Minibinder mutations against a GatB/YqeY domain-containing protein

Target, a GatB/YqeY domain-containing protein from Aurantimonadaceae (possibly a single domain of it): MREQIAVALQEACTSGDKRRACLLRLINAAIRDRDAASRMAGRDKVPDSDIAGILQLLAEQRERSANDMAEKGRNEDAARERVDAATIRFFLPAALPVVEMVEACRQAVSDTGAKGLRDVGRCMSAIKERYHDKVDMVQASGVVRSLLS

Starting minibinder, 93 residues: PPSPRLQALYDSLPPYHQAYLINLAFRADDDGSEGLARQLARSASYLARRYRRGLTGFVDLGQVSEDDDEDLEFDADDAFAFFRDLAREVLAQ

Predicted starting complex, target first:
């Protein structure tokens, strides 16, 4: 993950894409900060799962900004913010298509023997164990709750 | 001329927070967004207060958004001009 980001930064700098380079510099700086904190705790580099968490937060900030701009009629500006969000999400693990995510939720309900809403936590644990970062847990939680209503 | 208070703040920040303010300033300038420019001033003020308290760890600065009622430590126009010019210098290289 961090090597792909470093290559992308070099490509953006070489091509003169300043907006993309600025974004990728921020991502690299966030990774370096987390690596420094990890060394203080007696570890070396943070795992890709921590980097993915940083990317998720940064992408969500861009998506919120884009939505705000679109509400004000600034659609070209919103589009640039959405391109930034897509740039960030390119490095995230691929999420399952919605159809496959819904089927994964059905399978988890079946496999755990879940009967009601008090079983949601068991279902979500099973989904996370099997799919890790490929499933948006907020979206999947909504589907599981719907299945158990 | 450059603002000594803003330069001192920037020089005190770890690379992540430096890059965060630069990215905000670039986007505010590129998009012509007053909202992003005010978010920059609020983020700089928040970081100044954190660093006076010795708090240097990662923080989601999106939560210090324009919904925050905290007083600005820097004039919003001055902060934008400072970080805009700095971003242009950093990205010209």
């Amino acid at each position: 993950m961090r090597e792909q980001i470093a290559v992308a930064l070099q490509e953006a700098c070489t091509s003169g894409d300043k907006r993309r380079a600025c974004l990728l510099r921020l991502i690299n700086a966030a990774i370096r900060d987390r690596d420094a904190a990890s060394r203080m705790a007696g570890r070396d580099k943070v795992p890709d799962s921590d980097i993915a968490g940083i990317l998720q937060l940064l992408a969500e900030q861009r998506e919120r900004s884009a939505n705000d701009m679109a509400e004000k009629g600034r659609n070209e500006d919103a589009a640039r913010e959405r391109v930034d969000a897509a740039t960030i999400r390119f490095f995230l693990p691929a999420a399952l298509p919605v159809v496959e995510m819904v089927e994964a939720c059905r399978q988890a309900v079946s496999d755990t023997g879940a009967k009601g809403l008090r079983d949601v936590g068991r279902c979500m644990s099973a989904i996370k164990e099997r799919y890790h970062d490929k499933v948006d847990m907020v979206q999947a939680s909504g589907v599981v709750r719907s299945l158990l209503s | 001329p450059p603002s000594p208070r803003l330069q001192a703040l920037y020089d005190s920040l770890p690379p992540y927070h430096q890059a965060y303010l630069i990215n905000l300033a670039f986007r505010a300038d590129d998009d012509g967004s007053e909202g992003l420019a005010r978010q920059l001033a609020r983020s700089a003020s928040y970081l100044a207060r954190r660093y006076r308290r010795g708090l240097t760890g990662f923080v989601d600065l999106g939560q210090v958004s324009e919904d925050d009622d905290e007083d600005l430590e820097f004039d919003a126009d001055d902060a934008f001009a400072f970080f805009r010019d700095l971003a242009r210098e950093v990205l010209a290289q």

The site is mostly helical. Target C22, L26, A29 and A30 form a nonpolar strip, accompanied by basic K18, R19, R62 and R80 and acidic D77, E81 and D84. The binder meets it mainly through helix 2, which carries Y16, A19, Y20, N23, F26, R27, D30 and D31.

Nothing here is measured in a lab: both the structures and the effect of each mutation are computed predictions. Each variant is made from the best design so far, called the parent, and its mutations carry forward only if it improves on that parent.

1. Y20L, R27K and G62T. Binder Y20 lies against target L26, R27 pairs with target E81 and rests on R62, and G62 grazes target Q61 and R64. Predicted binding shows no real change from the parent. L20 retains target L26, K27 keeps the salt bridge, and T62 meets target Q61. Lysine seems able to stand in for arginine here.

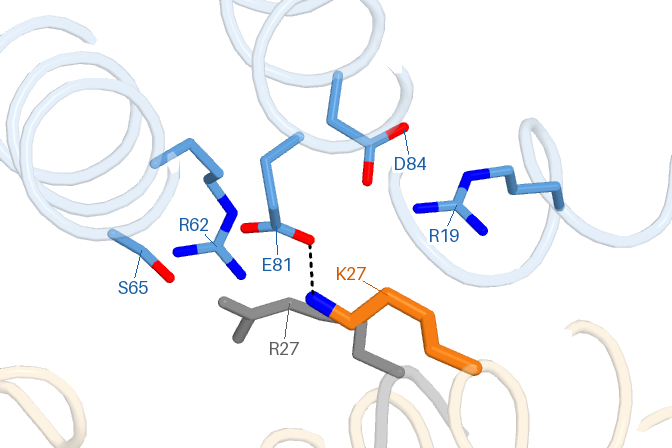
R27K with target R19, R62 and E81, showing the old side chain in gray, the new one in orange and target residues in blue. These views use one predicted model apiece and draw its polar contacts as dashes; the text counts only contacts that most of the models share.

2. R27V, L36H and L91Q. Binder R27 pairs with target E81, L36 in helix 3 touches target M69, and L91 in helix 5 touches target C22. Set against the parent, this variant is a far weaker predicted binder. H36 hydrogen-bonds to target E81, V27 touches target R19, and Q91 moves to target K18. The lost salt bridge may contribute, though no mutation is isolated.

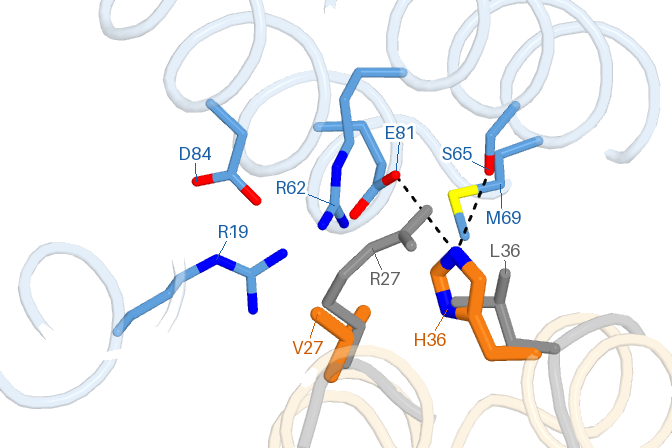
R27V and L36H with target R19, M69 and E81.

3. R27L changes only the binder arginine that contacts target E81 and R62. It is worth a look because, alone, it impairs predicted binding. The binder shifts, bringing L27 against target K18 and C22. The charge pair probably helps hold helix 2 in register.

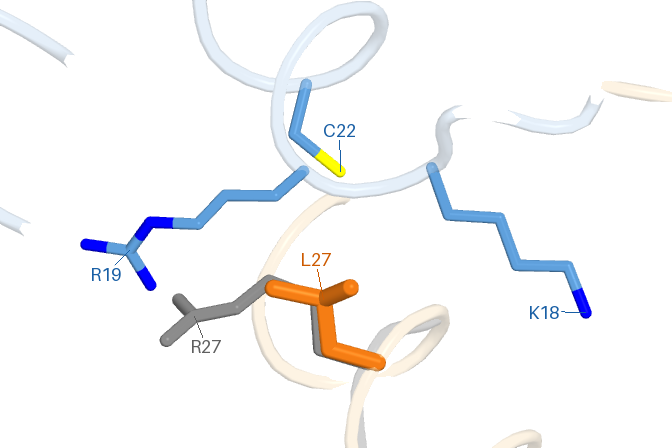
R27L with target K18, R19 and C22, the old binder overlaid on the new pose.

4. L61K replaces a helix 4 leucine that only brushes target Q61. The binder with L61K roughly matches the parent in predicted binding. K61 finds no lasting partner, suggesting that this position contributes little.

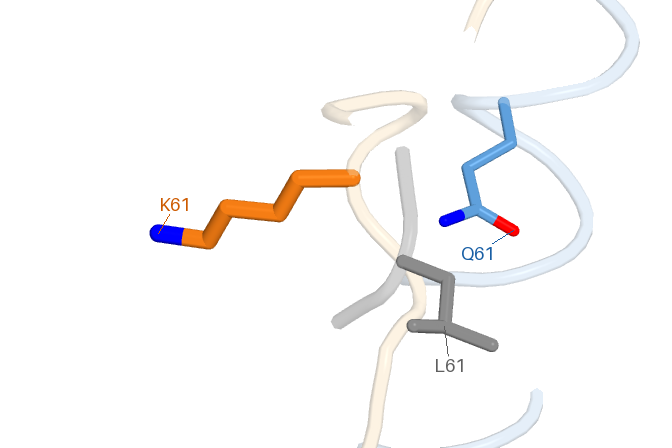
L61K with target Q61.

5. F26Q replaces the binder ring lying across target K18, R19 and C22. It leaves the modelled hold on the target looser. Q26 keeps target C22 and hydrogen-bonds to the K18 backbone, which apparently does not make up for the ring's broad packing.

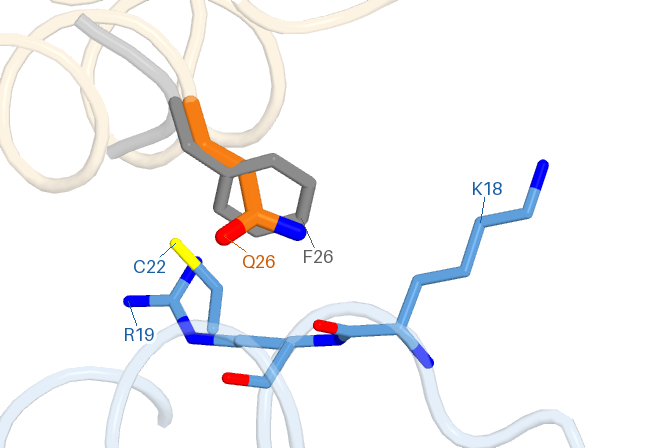
F26Q with target K18, R19 and C22.

6. Y16F, F26W and L91I. Binder Y16 covers target L26, A29, A30 and D33, while F26 and L91 meet at target C22. The prediction is a large regression from the parent. F16 trades target A29 for L58, W26 keeps the old ring's partners, and I91 adds target K18. Binder D30 loses its salt bridge to target R19. The bulkier tryptophan might disturb that corner, but the three effects cannot be separated.

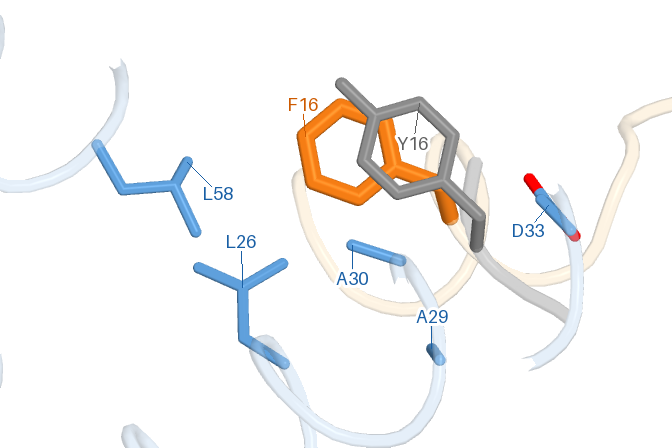
Y16F with target L26, A29, A30, D33 and L58.

7. Y16H, R27Y and D31Q. Binder Y16 covers the nonpolar strip, R27 pairs with target E81, and D31 pairs with target R19 and R80. This variant is predicted to bind far more weakly than the parent. The binder repositions, with H16 beside target K18, R19 and C22, and Y27 beside target A30, L57 and L58. Removing both charged side chains plausibly frees helix 2 to settle elsewhere.

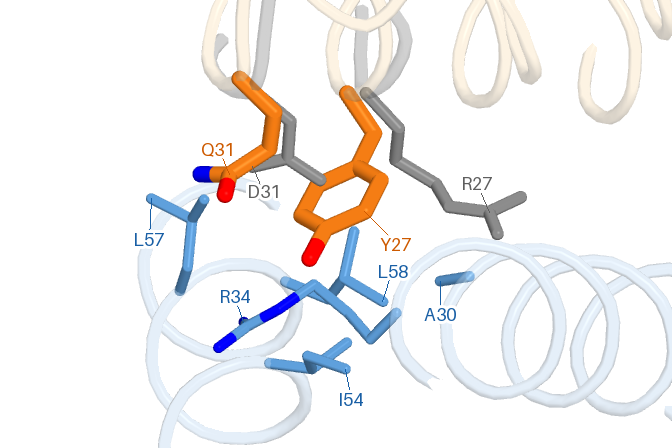
R27Y and D31Q with target A30, R34, L57 and L58, the old binder overlaid on the new pose.

8. Y20F removes the hydroxyl from a binder ring touching target L26. It is informative because predicted binding hardly moves. F20 only skims target L26 and Q61, so close packing here seems dispensable in this parent.

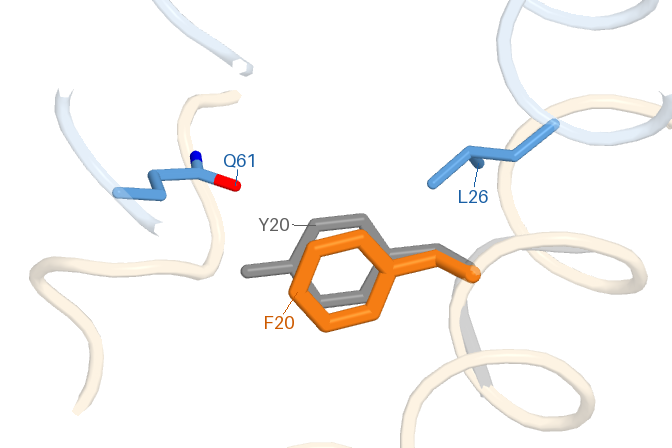
Y20F with target L26 and Q61.

9. D30E lengthens the binder acid paired with target R19. The binder with D30E is predicted to outbind the parent and becomes the new parent. E30 keeps the salt bridge, binder F58 gains contact with target L57, and binder G32 loses a backbone hydrogen bond to target R74. The extra methylene may let the charges pair with less strain.

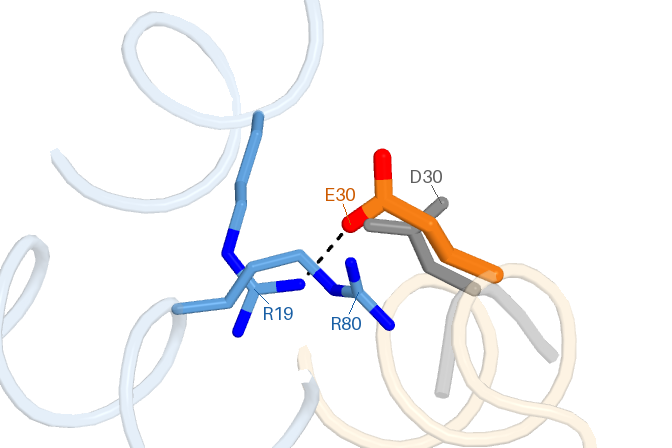
D30E with target R19 and R80.

10. Y20R, D60K and L91Y. Binder Y20 touches target L26, loop residue D60 touches target L57 and hydrogen-bonds to Q61, and L91 touches target C22. These mutations leave the computed hold far looser. Y91 adds target K18 and R25, but R20 scarcely reaches target L26, K60 has no stable contact, and binder E30 loses its salt bridge. Adding positive charge near an arginine-rich surface may be part of the cost.

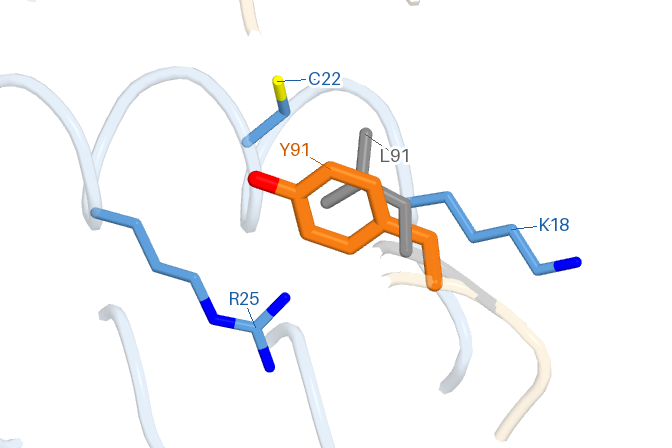
L91Y with target K18, C22 and R25.

11. N23E. Binder N23 sits against target C22 and L26 and hydrogen-bonds to R62. Predicted binding regresses from the parent. E23 forms a salt bridge with target R62 but also lies near target D84. That repulsion, or the cost of burying a charge, probably outweighs the new pair.

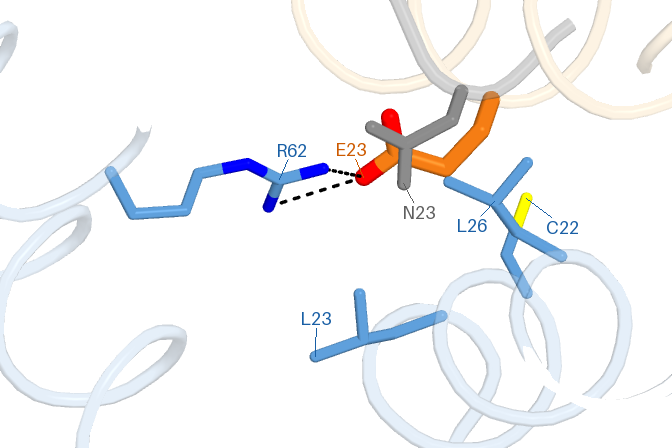
N23E with target C22, L26 and R62.

12. G62S adds a side chain to a helix 4 position that grazes target Q61. Set against the parent, it is an equivalent binder by prediction. S62 contacts target Q61 and hydrogen-bonds to R64. Such an edge bond may gain little over bonding to water.

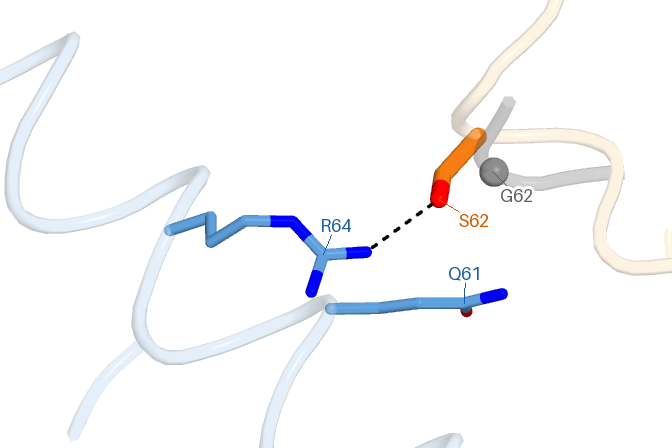
G62S with target Q61 and R64.

13. A8E, P14S and V90I. Binder A8 in helix 1 has no regular target partner, loop residue P14 brushes target D33, and V90 in helix 5 brushes target R25. The set is worth a look because it improves predicted binding, and all three mutations carry forward. S14 still brushes target D33, while E8 and I90 make no lasting contact. Binder Y20 gains a hydrogen bond to target Q61, and binder P15 and the Y16 backbone lose contacts with target D33. These changes do not clearly explain the gain or single out a mutation.

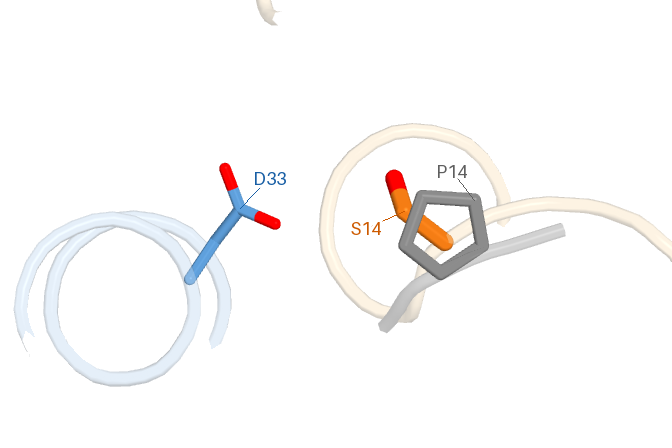
P14S with target D33.

14. A19V, F26Y and Q93R. Binder A19 touches target L26, F26 spans target K18, R19 and C22, and terminal Q93 has no stable partner. This binder is predicted to underperform the parent by a wide margin. V19 extends to target R25 and A29, Y26 hydrogen-bonds to the target R19 backbone, and R93 stays unengaged. A branched valine may crowd the closely apposed helices, though it is not tested alone.

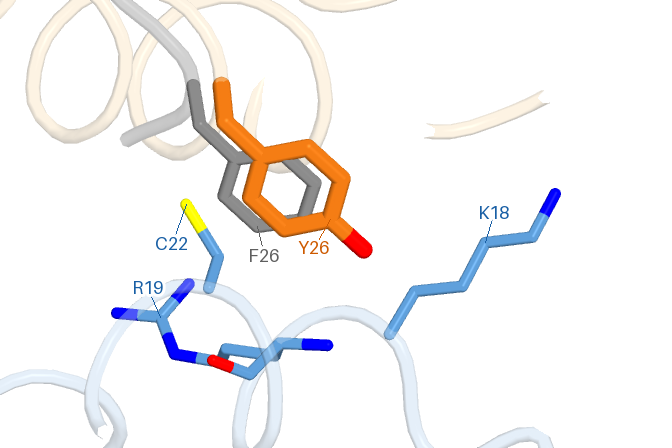
F26Y with target K18, R19 and C22.

15. F26Y alone adds a hydroxyl to the ring on target K18, R19 and C22. It leaves the predicted hold about as it was. Y26 keeps the same packing, which suggests that the previous loss involves A19V, Q93R or the combination.

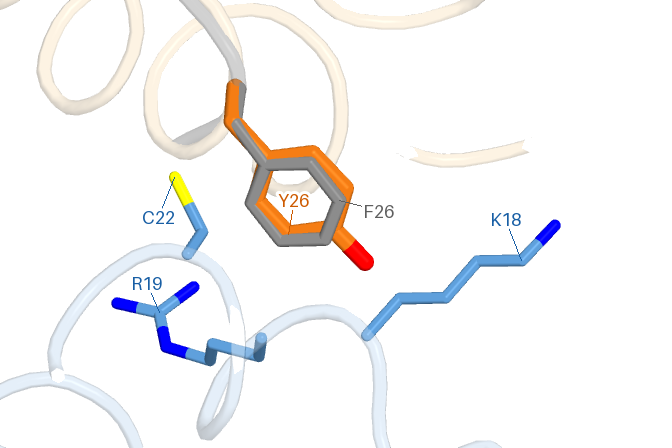
F26Y with target K18, R19 and C22.

16. R27Y replaces the binder arginine on target E81 and R62 with a neutral ring. The computed result is a large regression from the parent. Y27 contacts target R19 and R80 and hydrogen-bonds to D84, but the salt bridge is gone and binder Y20 loses target L26 and Q61. New contacts again seem unable to replace the positive charge.

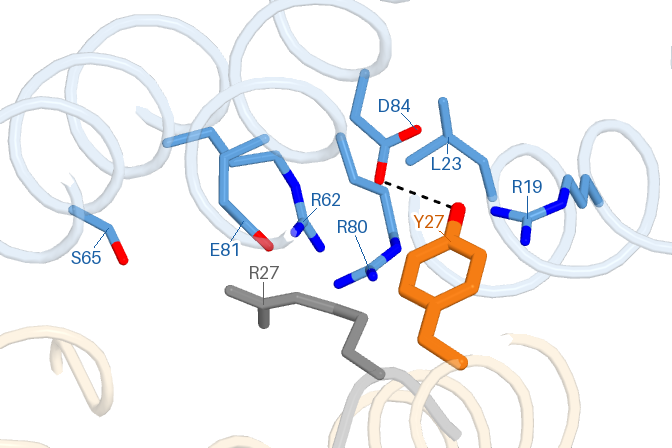
R27Y with target R19, R62, R80, E81 and D84.

17. Y20E, N23L and E30D. Binder Y20 contacts target L26 and Q61, N23 contacts target C22, L26 and R62, and E30 pairs with target R19. Against the parent, this variant is a far weaker predicted binder. The binder shifts: E20 pairs with target R62, L23 keeps only target C22, and D30 retains its salt bridge. Losing the asparagine's hydrogen bond and undoing D30E may both contribute.

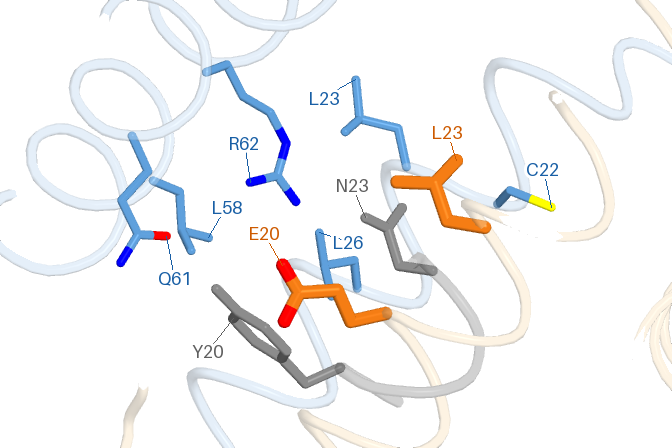
N23L and Y20E with target C22, L26, Q61 and R62.

The best design is variant 13, which carries A8E, P14S, D30E and V90I. It is predicted to bind far better than the starting design, with a confidently modelled interface.

Final sequence: PPSPRLQELYDSLSPYHQAYLINLAFRADEDGSEGLARQLARSASYLARRYRRGLTGFVDLGQVSEDDDEDLEFDADDAFAFFRDLAREILAQ

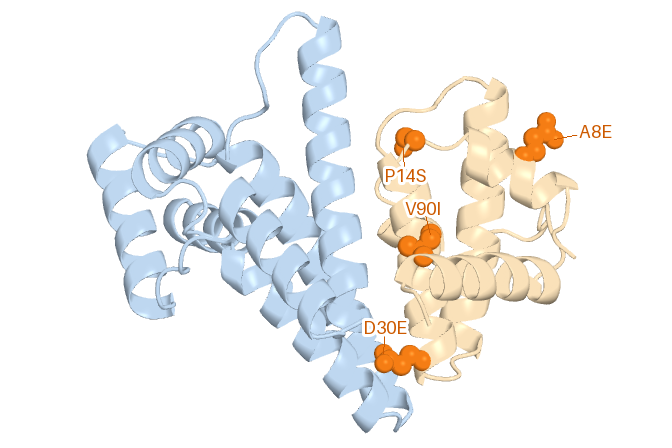
The final complex, with the target in pale blue, the binder in pale orange and side chains that differ from the start as orange spheres.

The predictions favor a binder helix that covers the target's nonpolar strip and pairs with the charges beside it. Binder Y16 and a small A19 cover the strip, although both are changed only alongside other mutations. Binder position 23 favors neutral asparagine over glutamate, and position 26 favors phenylalanine or tyrosine over glutamine. Position 27 favors a positive side chain facing target E81: arginine, or apparently lysine. Acids at binder 30 and 31 meet target R19 and R80, with glutamate preferred at 30. Binder L36, F58, D60 and L91 complete the rim.

Binder positions 20, 61 and 62 accept some substitutions without predicted gain. The changes to avoid are a neutral residue at 27, an acid at 23 and loss of the ring at 26, even when the replacement forms a new hydrogen bond or salt bridge.